# Side-chain substitutions in a minibinder against a NusG-like domain

The target is a NusG-like N-terminal domain-containing protein from Odoribacteraceae.

Target sequence: MEKTNWYAVFTAARAEKRVKERLEQAGIENYLPVRGDEFVRDGLVKRLEVPVITGCIFVRVSEMNLPSVLSIGGVMALLKEKQGPVVISDEQLDSLRILNEWAEMIEVVNGKIPVGSGVRVIQGELTGVQGELVEVAGGHRIMVHVPCLIGVCANVSLDCVKAL

Starting binder sequence: EEEEEEEEEREEKFIRKYKPVFNKLLDEFLEEAEDSEDKEELYQVYAQKMRREFKSLGVPDDLIETALDIFERDHNFLVQ

Predicted complex (target, then binder):
């Protein structure tokens, strides 16, 4: 059985859900983190699930099958560097899932990503998340860093984490 | 609605047709960025190259902006 990895692909903004549907129709395992957002349209409060990371979907395929992913309608590019496609670890994806599912508030950090101490959450709703502990005004955050990508962080208590 | 679906199809056709041009410029950027001390300046150079190339190919301005938005997000992911 061929080894599969998580990769990231890029789409136009607001095309993420349509691309997700096509990936599913092609039988390609994928993850698009979304969270609820509320806005007012036509005098009504509407709630939508909005992608956490604009224009980005994670896919799990073998490296041999990446061309099939790039052929999916709406996919513009693959996250890569000079050496080739960037592999995202299962741990990073699992941590992101836990943050997105359970954190009260999450924040996406682009650009300069703070460096902190590696920790694992050992108790509470975010148990299992691995990331970097970052000190901020008013407390601490855990940041899940996807290599060459953004950081996703949430508030955490020191009592809930253990040094790696 | 029908107008939003037509715009989505137009955008998707653009991506399908011009994906090779986009990725060629992205690959050139990535190659040069590895050794660059000022990756942000290099990004700006390549963003302007992308704009000029698509304009010369007759791509409507709104679709050029779509491509540049995607390139900006790629840049944010790749040069941290």

All structures and binding effects described here are computed, and none has been measured.

## The flanks of the site and the contact with target K80

The first round makes the substitution L30→V in the binder's first helix, and the predicted verdict is reduced binding. L30 lies against target K80 and E81. Valine keeps these partners and also touches K82, while binder D35 gains a salt bridge to K82. The contacts do not explain the loss, though a shorter, β-branched side chain may fit less well and is less favorable in a helix. The starting design remains the current lead.

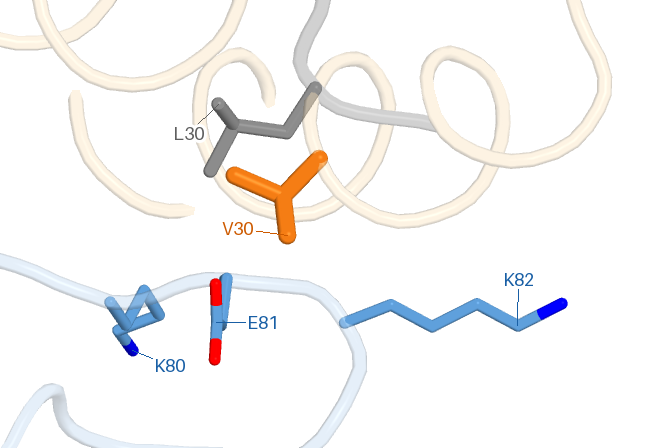
Binder L30→V beside target K80, E81 and K82, with the old side chain in gray, the new one in orange and target residues in blue. These views use one predicted model apiece and draw its polar contacts as dashes; only those that persist from model to model count as bonds in the text.

With T66→D, in the third helix, the binder is predicted to bind more loosely than the current lead. Threonine only grazes target A12, and aspartate only grazes A13. However, binder I70 loses its packing against target T11 and A12, and binder E11 loses A12. A charge here may unsettle the neighboring contacts with this loop.

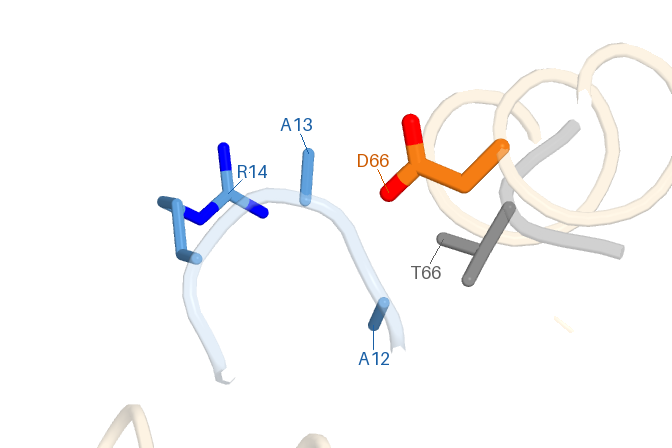
Binder T66→D with target A12, A13 and R14.

After D27→S, the binder is expected to show a large loss in affinity. D27, in the first helix, forms a salt bridge with target K80, whereas the serine variant cannot be placed on the target with confidence. Serine is short and uncharged, which suggests that the ion pair helps anchor the helix.

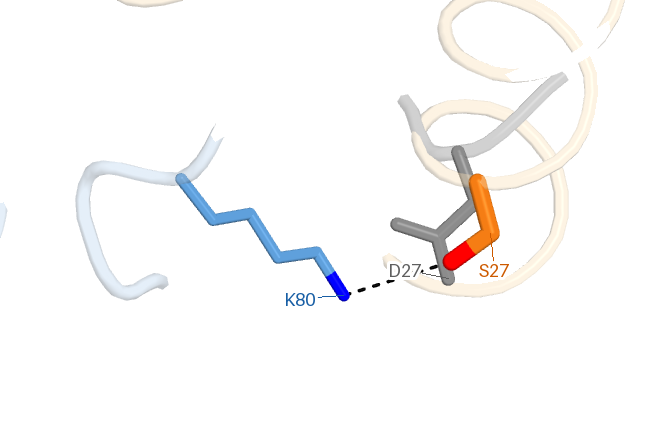
Binder D27→S with target K80.

## The hydrophobic patch and the face of the first helix

With F77→L in the third helix, the modelled binding is plausibly weaker. The phenylalanine rests on target F10, I53, L149 and I150 and makes a backbone hydrogen bond with L149. Leucine touches L79, C148 and L149 instead, and that bond disappears. The salt bridge from binder E31 to target K82 is also lost, as is the packing of binder R73 on target T54. Leucine is still hydrophobic, but in this design it appears to sit differently, away from F10.

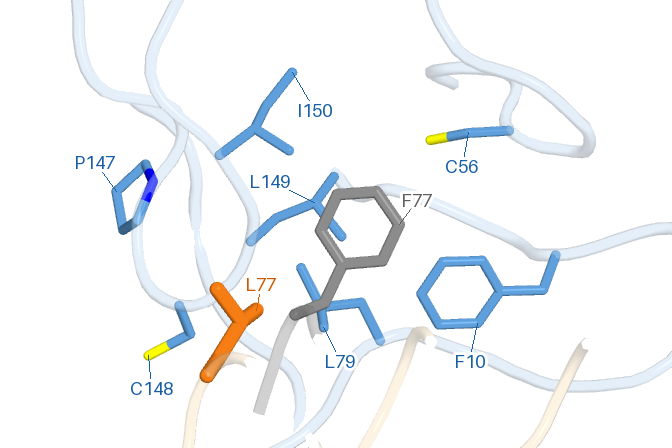
Binder F77→L among target F10, C56, L79, P147, C148, L149 and I150.

The predicted verdict on L30→D is greatly reduced binding. The leucine's packing on target K80 and E81 gives way to a complex with no reliable arrangement. Aspartate offers little nonpolar surface and would bring a negative charge near E81. Together with the milder loss for valine, this suggests that the position favors a hydrophobic side chain with leucine's reach.

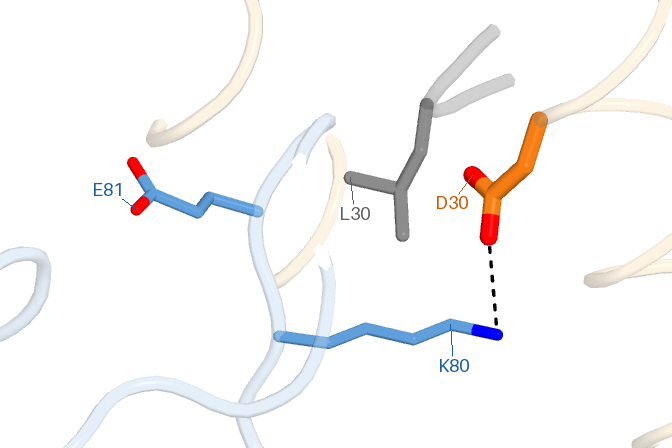
Binder L30→D with target K80 and E81.

N23→H is predicted to make binding far looser than in the current lead. N23, in the first helix, hydrogen-bonds to the backbone of target M76, on a strand, and with histidine no dependable binding geometry emerges. A backbone partner has little freedom to move, so the bulkier ring may be unable to meet it at a suitable distance and angle.

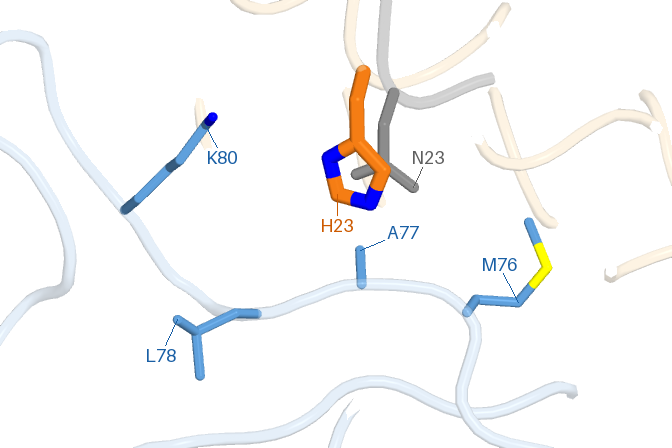
Binder N23→H with target M76, A77, L78 and K80.

After E12→N, the binder shows a computed loss in affinity. E12, early in the first helix, forms a salt bridge with target R22 and packs on target G73. Asparagine only brushes R22, G73 and G74, and binder E11 loses its contact with target A12. Binder E8 picks up a bridge to R22 and binder R73 a hydrogen bond to the backbone of target T54, apparently without making up the difference. Lost charge, lost reach or both could be responsible.

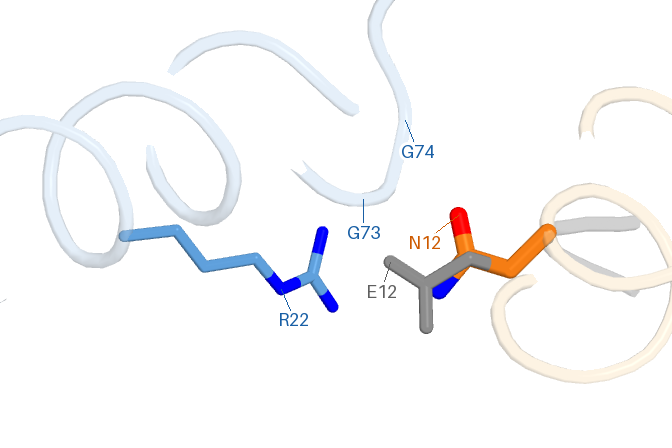
Binder E12→N with target R22, G73 and G74.

With N23→Q, the predicted binding is much worse. Glutamine retains the amide that bonds to the target M76 backbone and adds just one methylene group, yet the binder's placement becomes uncertain. Since histidine fares similarly, the position seems to require asparagine's particular length and geometry as well as an ability to hydrogen-bond.

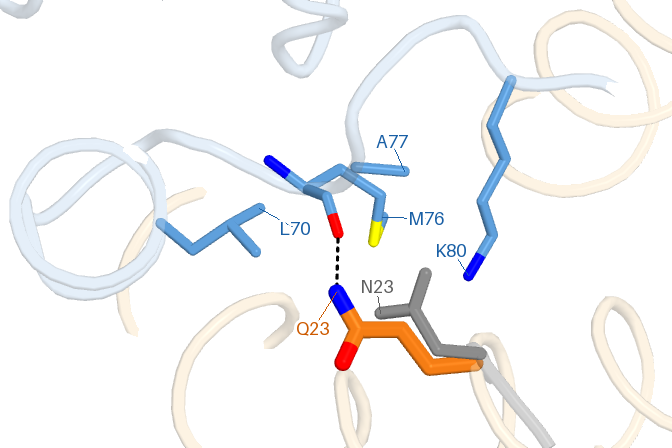
Binder N23→Q with target L70, M76, A77 and K80.

For I15→W, the computed verdict is sharply reduced binding. I15 packs from the first helix onto target G74 and M76, while the tryptophan variant finds no convincing position on the target. Glycine lets a helix approach closely, and a large indole ring probably cannot fit in the space left. None of the substitutions so far is carried forward.

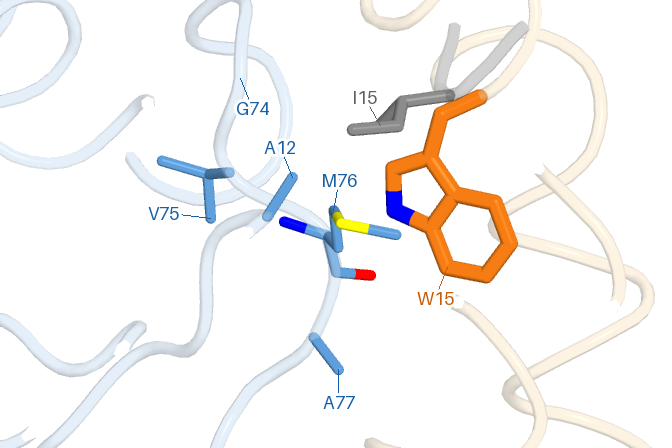
Binder I15→W with target A12, G74, V75, M76 and A77.

## The third helix around target F10

The R73→N variant is predicted to bind more tightly and becomes the current lead. The arginine hydrogen-bonds to the backbone of target T11 and packs on T54, whereas asparagine makes only a glancing contact with T54. The contacts alone do not account for the gain. One possibility is that holding a long, charged side chain here costs more than its interactions return.

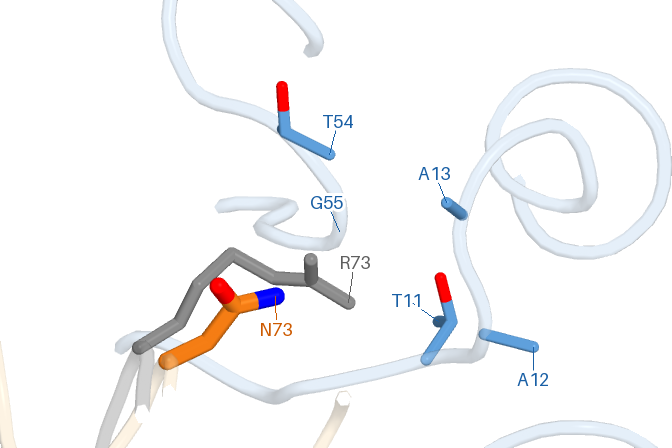
Binder R73→N with target T11, A12, A13, T54 and G55.

After D74→H, made on the N73 design, the binder is predicted to gain affinity again. Aspartate packs only on target F10. Histidine keeps that contact, adds target L79 and hydrogen-bonds to the backbone of target L78 and K80. Binder L78 now also packs on target L79, and binder Q80 on target L149. The ring seems suited to a spot where nonpolar side chains adjoin available backbone groups, and it removes a negative charge from beside F10. The current lead now carries both N73 and H74.

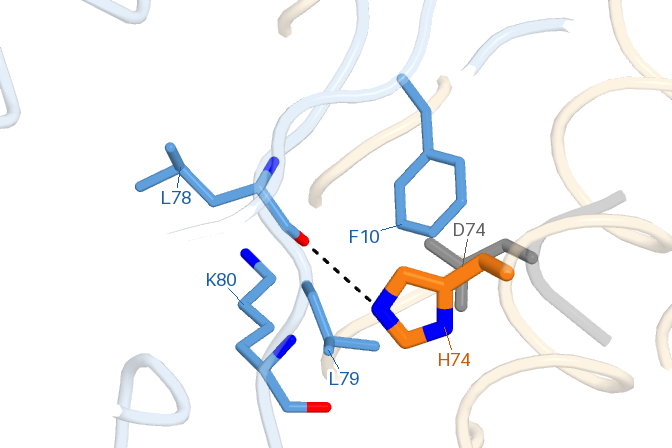
Binder D74→H with target F10, L78, L79 and K80.

## The arginine edge, the hydrophobic patch and the binder's tail

With E12→M, the modelled binding is plausibly unchanged, and the substitution is not retained. The salt bridge to target R22 is exchanged for packing on target G73. The charge therefore seems dispensable, at least in this background. The earlier loss with asparagine may reflect its short reach or lower helix propensity, since glutamate and methionine are both longer and favor helices.

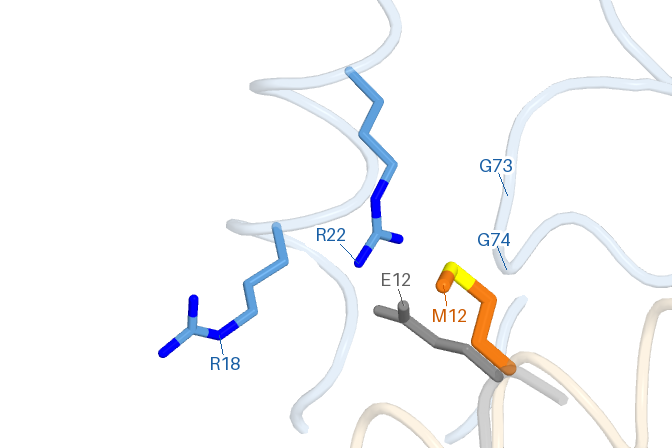
Binder E12→M with target R18, R22, G73 and G74.

The predicted verdict on F77→I is essentially unchanged binding, so phenylalanine stays. In the current lead, its ring contacts target F10, I53, C56, F58, L79, V146 and I150. Isoleucine keeps only F10, C56 and L79, evidently at little cost. An aromatic ring is thus not obligatory. Retaining F10 may be what separates isoleucine from leucine, but leucine was tried before N73 and H74 were present, so the background could also matter.

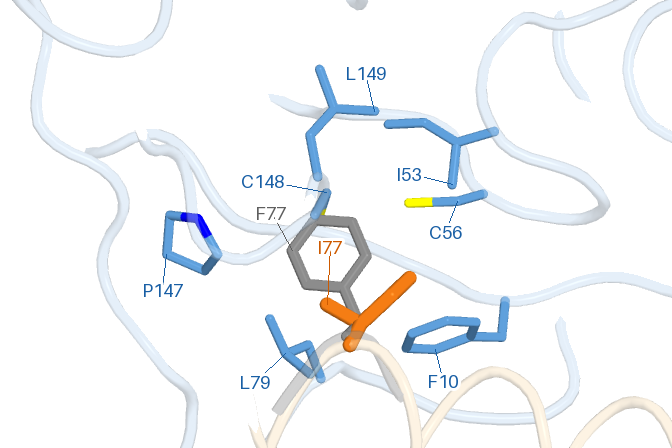
Binder F77→I among target F10, I53, C56, L79, P147, C148 and L149.

Q80→N, at the binder's C-terminus, is probably indistinguishable from the current lead in computed affinity and is set aside. Glutamine lies against target G111 and L149. Asparagine keeps both, adds N110 and I150, and hydrogen-bonds to the backbone of V109 and G111. These extra contacts may count for little because a chain end is mobile and its polar groups can bond equally well to water.

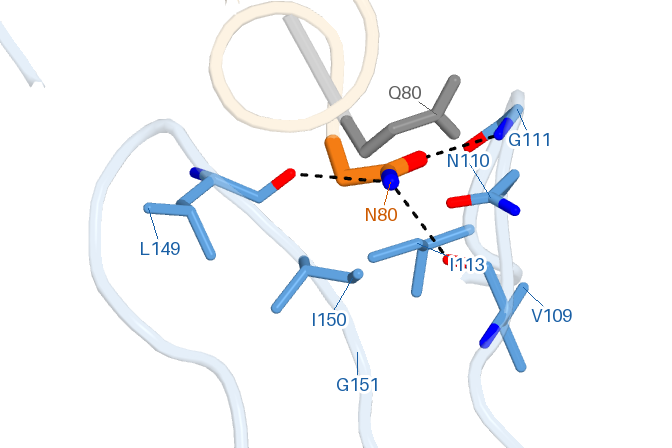
Binder Q80→N with target V109, N110, G111, I113, L149, I150 and G151.

After E8→S, the binder is expected to show parity with the current lead, which keeps its glutamate. E8, in the first helix, packs on target R18 and forms a salt bridge with it, while serine offers a hydrogen bond to the same arginine. That seems sufficient here, in contrast to the effect of serine at binder position 27.

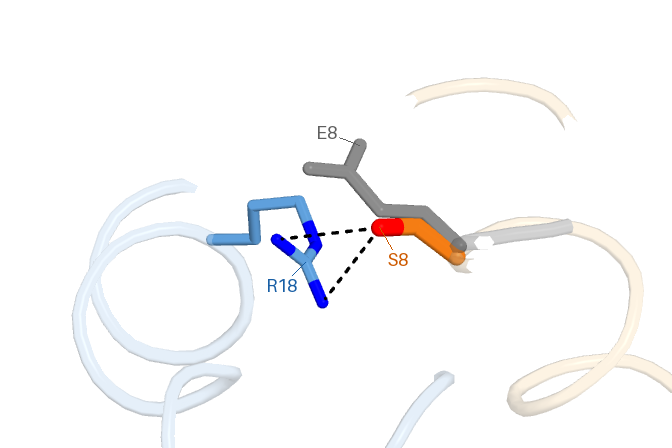
Binder E8→S with target R18.

## What the target favors

The best design combines R73→N and D74→H. Its predicted binding is far better than that of the starting design, and its interface is modelled with confidence.

Final binder sequence: EEEEEEEEEREEKFIRKYKPVFNKLLDEFLEEAEDSEDKEELYQVYAQKMRREFKSLGVPDDLIETALDIFENHHNFLVQ

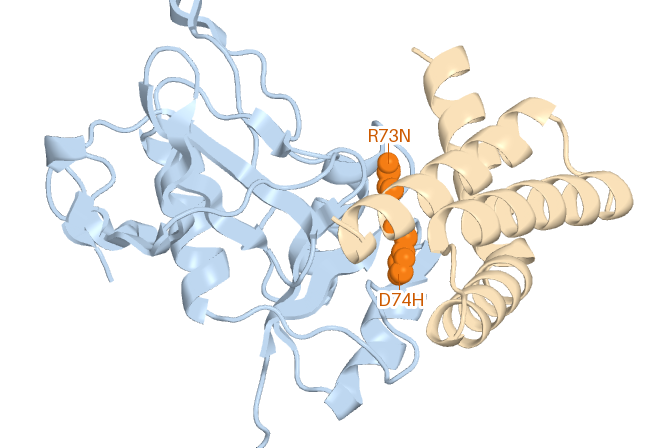
The final complex, with the target in pale blue, the binder in pale orange and the side chains changed from the start as orange spheres.

Along the binder's first helix, the predictions favor a close fit to the target's G74–K82 segment. This means a moderately sized hydrophobe such as I15 against G74 and M76, asparagine at 23 for the M76 backbone, an acid at 27 for K80, and leucine at 30 against K80 and E81. Binder K19, F22, L26, E31 and E34 also make contacts on this face, as does I70 with target T11, A12 and M76, but their importance is untested.

On the third helix, the predictions favor asparagine over arginine at 73, which in the final model rests on target F10. They favor histidine at 74, where it can both pack and reach the target backbone, and a hydrophobe at 77 that meets F10, either phenylalanine or, in the improved background, isoleucine. The periphery is more tolerant: the salt bridges from binder E8 and E12 can each be traded for another contact, and extra bonds from binder position 80 bring no clear benefit.

The predictions argue most strongly against tryptophan at binder position 15, longer or bulkier residues at 23, loss of the acid at 27 and aspartate at 30. They also disfavor asparagine at 12, valine at 30, aspartate at 66 and, at least in the starting background, leucine at 77.